# Mutational analysis of a minibinder against an Alcaligenaceae phage tail protein

The target was a phage tail protein from Alcaligenaceae, possibly a single domain of it.

Target sequence: MKTVYQTDADGLYLYEAQANELPFSPGRFNIPFGAHSEAPPEKRPGMVARLAGSQWVMVEDHRKTPLWDVETGQVYAVGTSVNVNGTDLAYPGWGPLPSWLTSTKPEASSTEPVDGAANA

Starting minibinder sequence: SEKEKRKIFYSLIDELYKLAEIIKPKDPKKYRLAMIQIDAIKLSKNIKQIDILKDLKVKLKKIIKENQ

Predicted complex (target, then binder):
């Protein structure tokens, strides 16, 4: 058995697993795709290890952070495409927050639906 | 290229299955061990393990020659 460290499609650390020795290849192990043989750095609040090439890098983890669109004040769902100055952008949920997102809840007036614009 | 390595990977897997079937009637224990390893590497989808597949091909061909 060999300990390996599984990542997701973005290279974010998921869990520790065991790789079995191969029956016809002694000393060789069945390494799953996206697994790495070196342990990630120690856990830190608000951070997640990301496998960049062959090295772990700690990145901000905002996948469960409440996020708001700075311009509209609307709740932002991670991965949603928004147009910023003619360019479609999406935040993957990891790494530094872009300038068009905030983790600080905006004032209540920005959260009201605008349905009923005809009666305004 | 990664696309070429993927093609080589699955081509080797298919070839190894054929070699294992040749072994089955004469050495069913080695057939079962070969199938376990081929299946495990196929399910891993880890194309970085092409070298292990190439080594296994050499071993299976040797077994087939020894059984003739």
């Amino acid at each position: 058995m060999k300990t390996v460290y599984q990542t997701d499609a973005d290279g974010l650390y998921l869990y520790e697993a065991q790789a079995n020795e191969l029956p016809f290849s002694p000393g060789r192990f069945n390494i799953p795709f996206g697994a790495h043989s070196e342990a990630p750095p120690e856990k830190r609040p608000g951070m997640v290890a990301r496998l960049a090439g062959s090295q772990w890098v700690m990145v901000e983890d905002h996948r469960k952070t409440p996020l708001w669109d700075v311009e509209t004040g609307q709740v932002y769902a991670v991965g949603t495409s928004v147009n910023v100055n003619g360019t479609d952008l999406a935040y993957p949920g990891w790494g530094p927050l872009p300038s068009w997102l905030t983790s600080t809840k905006p004032e209540a007036s920005s959260t009201e639906p605008v349905d009923g614009a005809a009666n305004a | 290229s990664e696309k070429e390595k993927r093609k080589i990977f699955y081509s080797l897997i298919d070839e190894l299955y054929k070699l294992a079937e040749i072994i089955k009637p004469k050495d069913p224990k080695k057939y079962r061990l070969a199938m376990i390893q081929i299946d495990a590497i196929k399910l891993s989808k880890n194309i970085k393990q092409i070298d292990i597949l190439k080594d296994l091909k050499v071993k299976l061909k040797k077994i087939i020659k020894e059984n003739q």

All structures and outcomes described here were computed, and none was measured in an experiment.

## The flanks and centre of the interface

The first candidate, N46R/I52N, was expected to reduce affinity sharply relative to the starting design. In that design, binder Asn46, in the loop between helices 2 and 3, hydrogen-bonded to the backbone of target Ile31 and lay against Pro32 and Phe33. Ile52, on binder helix 3, rested on target Leu22 and Arg28. The mutant could not be placed reliably, and either a bulky arginine in the loop or the loss of a hydrophobic side chain could have been responsible.

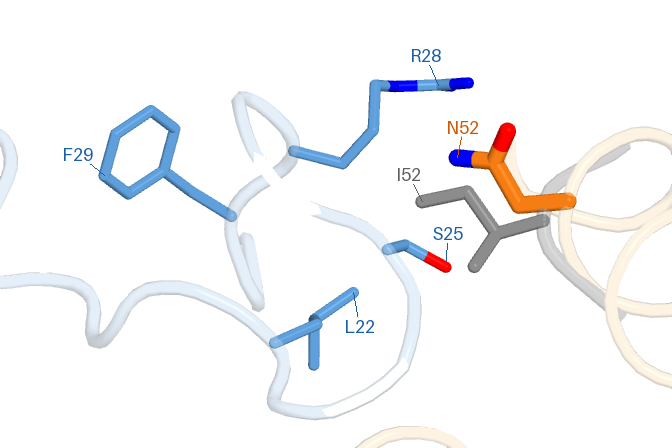
I52N overlaid on the earlier design's pose near target Leu22, Ser25, Arg28 and Phe29, with the old side chain gray, the new one orange and target residues blue. Dashes in these pictures mark polar contacts in a single prediction; the description keeps to bonds found in a majority of the models.

For L33V/K59E, the predicted effect was negative. On binder helix 2, Val33 kept leucine's contact with target Phe24 and also reached Pro23, which binder Ile36 no longer touched. On helix 3, Lys59 had donated a hydrogen bond to the Phe24 backbone, whereas Glu59 only grazed that residue. A carboxylate cannot replace lysine as a donor, which may account for part of the decline.

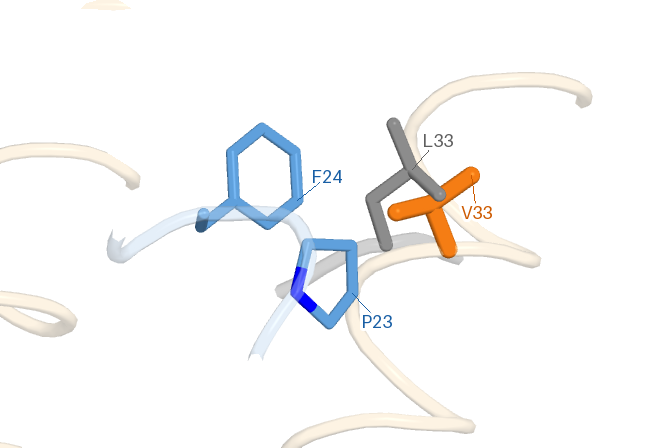
L33V beside target Pro23 and Phe24.

I36P/Q37K, in helix 2, was expected to reduce affinity greatly. Binder Ile36 had covered target Pro23, while Gln37 lay across Leu22, Pro23 and Phe24 and hydrogen-bonded to Ser25 and the Phe24 backbone. No dependable pose emerged for the mutant. Proline tends to disrupt helices, and a lysine side chain cannot accept hydrogen bonds, so both mutations were plausible causes.

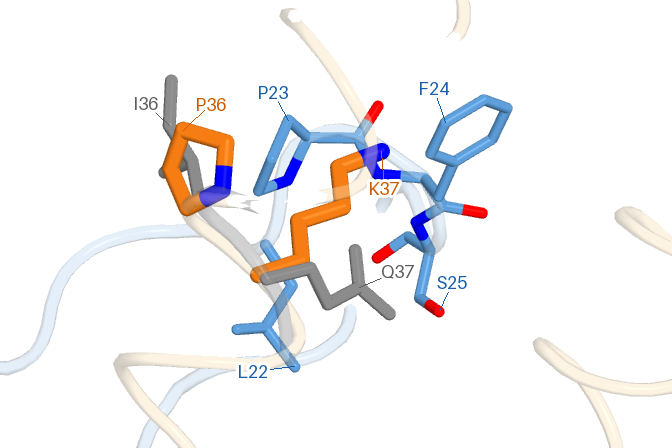
Q37K and I36P overlaid on the earlier design's pose, near target Leu22, Pro23, Phe24 and Ser25.

Q37D/S44A was expected to enhance affinity, and it replaced the starting design as the parent. Binder Asp37 gave up the contact with target Pro23 but kept glutamine's hydrogen bonds and added one to the Ser25 backbone. A short carboxylate seemed well suited to gathering the donors of this loop. At the end of helix 2, Ser44 had only brushed the target, whereas Ala44 formed a backbone-to-backbone hydrogen bond with Phe33. Either mutation could have contributed.

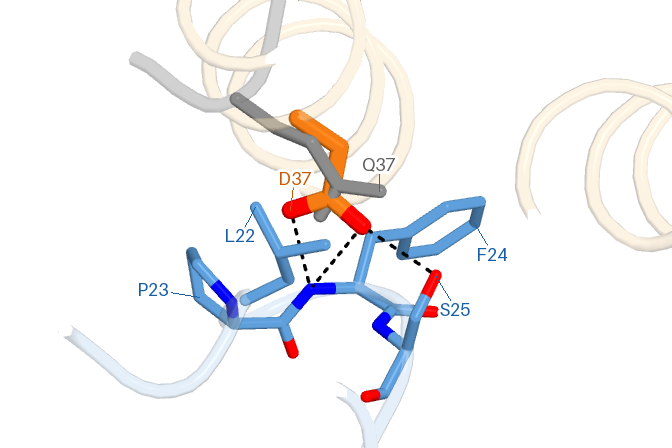
Q37D among target Leu22, Pro23, Phe24 and Ser25.

## Helix 3 and the target's Asn30–Ile31 segment

K30M/Q49M had a negative predicted effect. Met30, on binder helix 2, leaned on target Phe24 just as lysine had. Met49, on helix 3, still touched target Asn30 and Ile31 but lost glutamine's hydrogen bonds to Asn30 and the Ile31 backbone. Leaving those polar groups without a partner was the likelier cost.

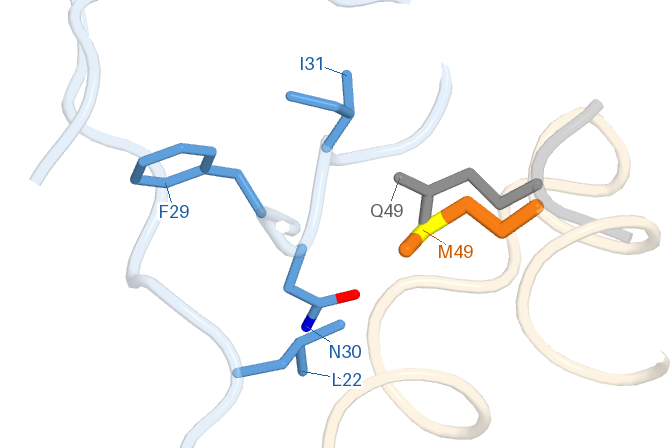
Q49M near target Leu22, Phe29, Asn30 and Ile31.

The single mutation Q49N was expected to enhance affinity and was carried into the parent. Asparagine made the same contacts as glutamine with a side chain one carbon shorter, but its neighbours shifted. Binder Asn46 moved its hydrogen bond from the backbone of target Ile31 to that of Pro32 and traded contact with Phe33 for Ile31, while binder Lys48 gained a bond to the Ala35 backbone. The shorter amide may have let this region seat more closely.

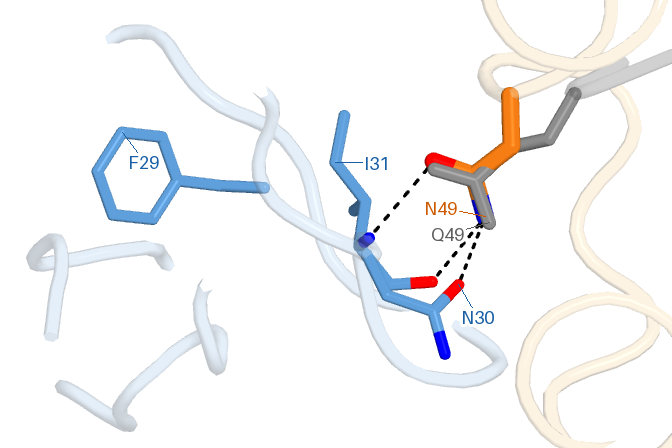
Q49N beside target Phe29, Asn30 and Ile31.

## The helical bundle around target Phe24

With D37Q/K59S, the predicted effect was strongly negative. Binder Gln37 retained all of aspartate's hydrogen bonds and regained target Pro23, so its contacts did not explain the drop. Ser59 still touched Phe24 but no longer bonded to its backbone, presumably being too short. Further away, binder Lys48 lost its bonds to target Ala35 and His36. The shares of the two mutations could not be separated.

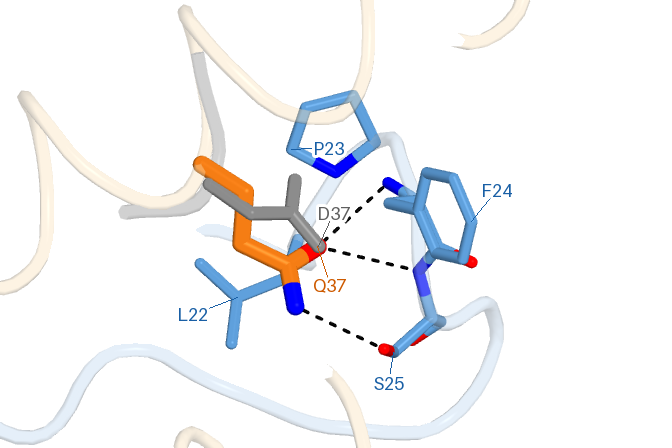
D37Q with target Leu22, Pro23, Phe24 and Ser25.

L16A was expected to reduce affinity. Neither leucine nor alanine at this helix 1 position made a lasting contact with the target. Elsewhere, binder Leu56 and Leu60 settled against target Phe24, and Asn49 lost its close packing with Asn30. The effect was probably indirect, with the smaller side chain loosening the bundle that supports the binding helices.

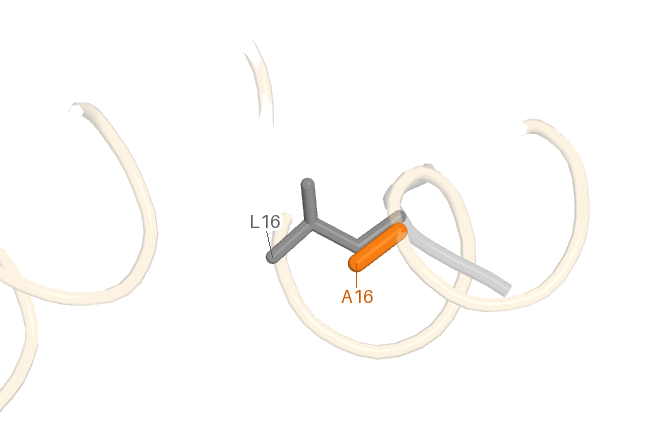
L16A, with no target residue near enough to be drawn.

L33Q also had a negative predicted effect. Binder Gln33 still met target Phe24, but Ile36 lost Pro23, as it had in the candidate containing Val33. A polar amide was probably a poorer neighbour for the aromatic ring than leucine, and it may also have disturbed the packing one helical turn away.

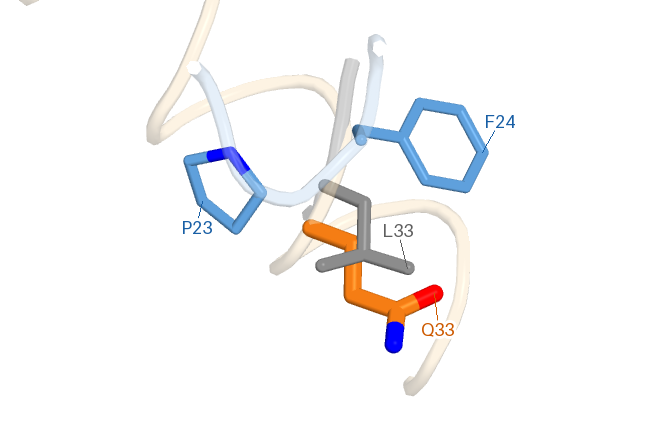
L33Q next to target Pro23 and Phe24.

## The binder loop and target His36

The predicted effect of K45G/K48D was positive, making this candidate the new parent. In the binder loop, Lys45 had rested on target Phe33, which Gly45 scarcely reached. Near the start of helix 3, Asp48 kept a hydrogen bond to target His36 but lost lysine's bond to the Ala35 backbone. The backbone bond between binder Ala44 and Phe33 also disappeared. These losses did not explain the gain. Glycine may have eased the turn, or aspartate may have suited the histidine and the helix's positive end better.

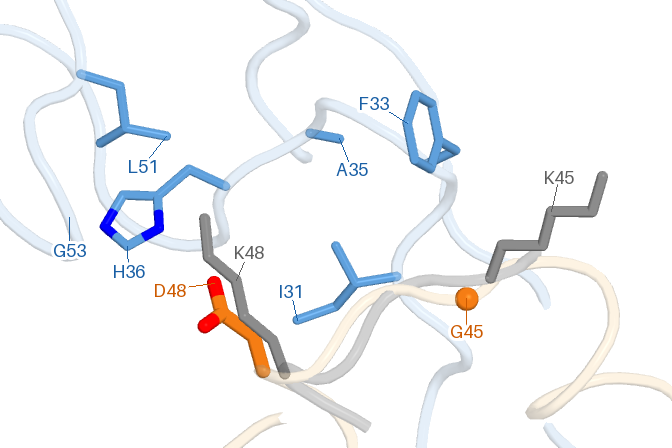
K48D and K45G, with target Ile31, Phe33, Ala35 and His36 among the residues drawn.

## Contacts along the target's Leu22–His36 stretch

D37E/D51E was expected to reduce affinity substantially, although both mutations preserved charge. Binder Glu37 reproduced aspartate's contacts with target Leu22, Phe24 and Ser25, and position 51, on helix 3, remained at the fringe of target Arg28. The contacts therefore offered no explanation. One possibility was that the extra methylene at position 37 strained the same hydrogen bonds, though Glu51 could not be ruled out.

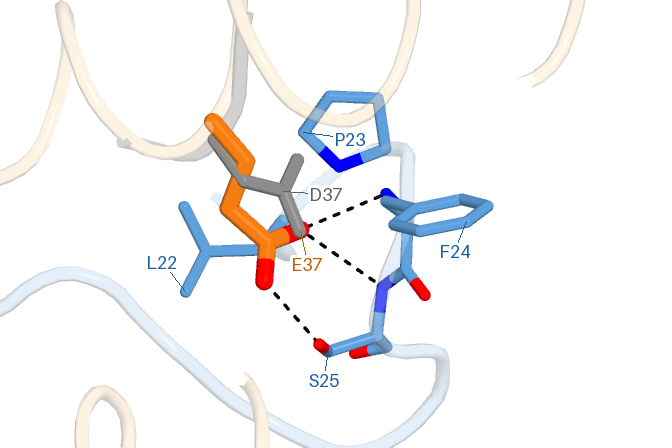
D37E facing target Leu22, Pro23, Phe24 and Ser25.

A34I/D37W carried a large negative predicted effect. Binder Ala34 had sat against target Phe24, one turn from the hydrogen bonds of Asp37. The mutant's position on the target was too uncertain for its contacts to be read. Both replacements were bulkier and may have crowded the loop, and tryptophan also lacked the oxygens that had accepted its hydrogen bonds.

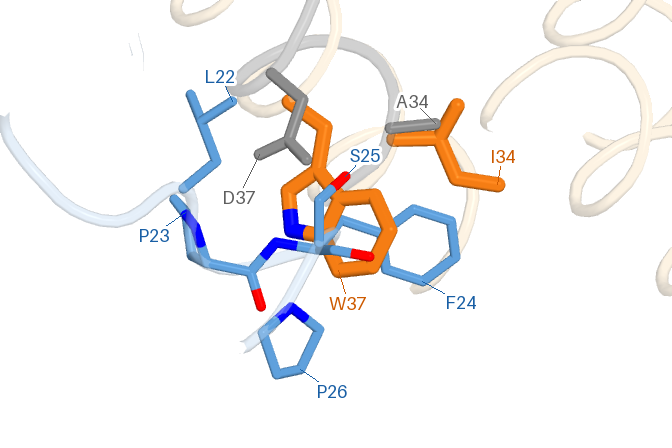
D37W and A34I overlaid on the earlier design's pose, near target residues Leu22 to Pro26.

E2A/K30L left predicted affinity essentially unchanged, and the parent was retained. Position 2, on binder helix 1, had no stable contact before or after. Leu30 took over lysine's contact with target Phe24, while binder Leu56 and Leu60 joined that residue and Ile63 left it. Lysine had probably contributed through its aliphatic stem, which leucine could imitate.

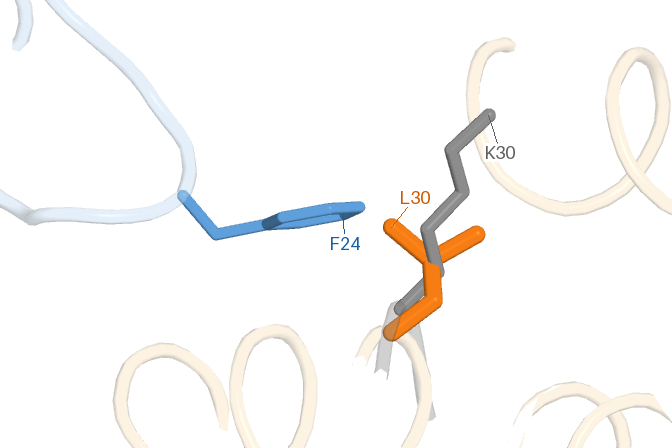
K30L against target Phe24.

N46M alone was expected to reduce affinity severely. Binder Asn46 had touched target Ile31 and hydrogen-bonded to the backbones of Pro32 and Ala35, whereas Met46 merely lay against Asn30. Bonds from binder Ala40 and Asn49 to Asn30, and from Asp48 to His36, vanished too, and new contacts with Phe33 and Phe24 did not compensate. The small amide appeared to organise this whole polar region.

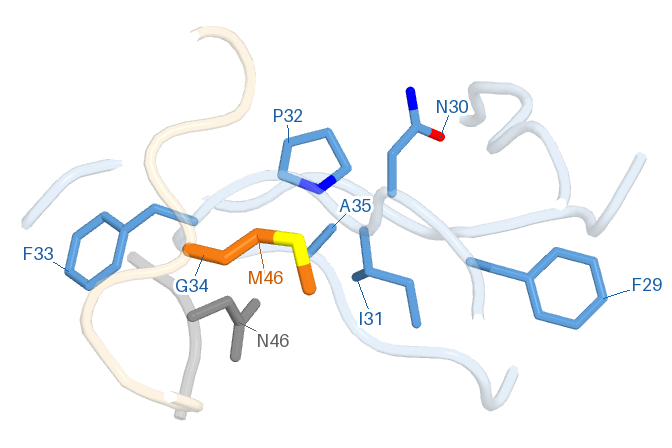
N46M alongside target residues Phe29 to Ala35.

For K30E/D48H, the predicted effect was negative. Binder Glu30 stayed against target Phe24, but His48 lost aspartate's bond to His36 and found no other steady partner. That loss offered one explanation, and a negative charge beside the aromatic ring offered another.

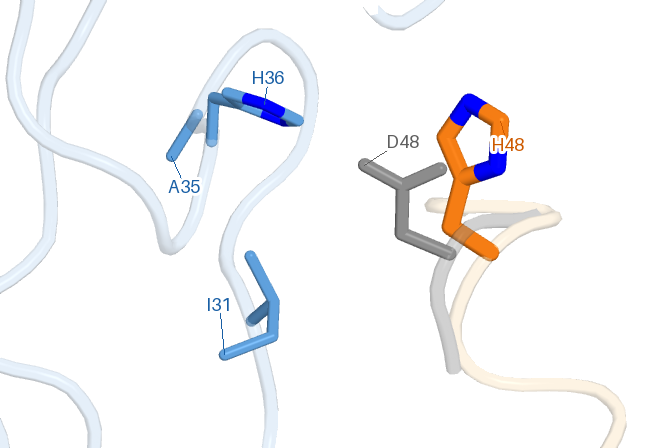
D48H near target Ile31, Ala35 and His36.

K30L/L56R was expected to reduce affinity drastically. In the parent, binder Lys30 contacted target Phe24, while Leu56, on helix 3, lay just at the edge of Phe24 and Ser25. The mutant yielded no trustworthy pose. Since K30L had been tolerated alongside E2A, suspicion fell on Arg56, whose long, charged side chain may have intruded on the hydrophobic pocket around Phe24.

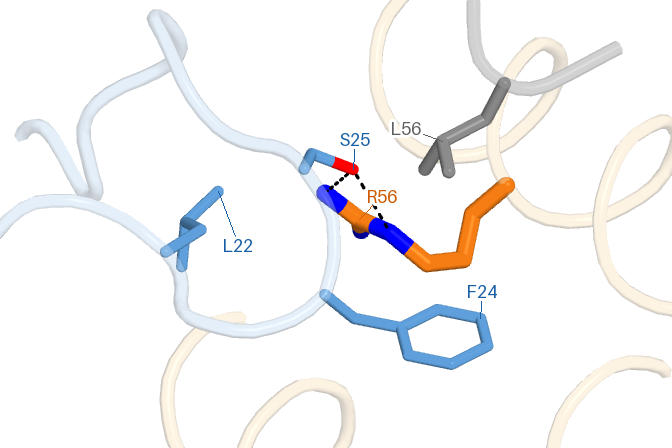
L56R overlaid on the earlier design's pose, near target Leu22, Phe24 and Ser25.

## The interface as a whole

The best design carried Q37D/S44A/K45G/K48D/Q49N. Its interface was modelled with confidence, and its predicted affinity was far above that of the starting design.

Final sequence: SEKEKRKIFYSLIDELYKLAEIIKPKDPKKYRLAMIDIDAIKLAGNIDNIDILKDLKVKLKKIIKENQ

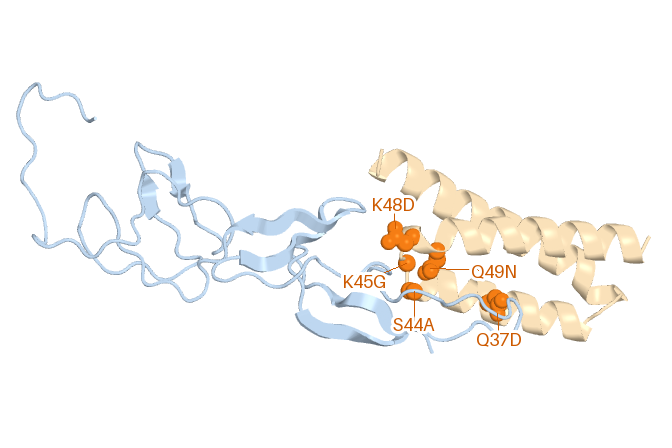
The final complex, with the target pale blue, the binder pale orange and side chains that differ from the start shown as orange spheres.

The predictions favoured a largely nonpolar surround for target Leu22, Pro23 and Phe24, supplied by binder Leu33, Ala34, Ile36, Ile41, Ile52 and Ile63, with lysine or leucine at position 30. Leucine was preferred to glutamine at 33 and to alanine at 16, behind the interface. The long donor Lys59 reached the Phe24 backbone, and Asp55 formed a salt bridge with target Arg28, although position 55 was never varied.

At the target's exposed polar groups, the predictions favoured short hydrogen-bonding side chains on the binder: Asp37 for target Phe24 and Ser25, Asn46 for the Pro32 and Ala35 backbones, Asn49 for Asn30 and Ile31, and Asp48 for His36. Small residues at 44 and 45 accompanied these. The evidence was most direct at 46 and 49, where single mutations were tested. The predictions argued against methionine at 46 and, less directly, against longer or bulkier residues at 37, loss of the amide at 49, proline within helix 2 and arginine at 56.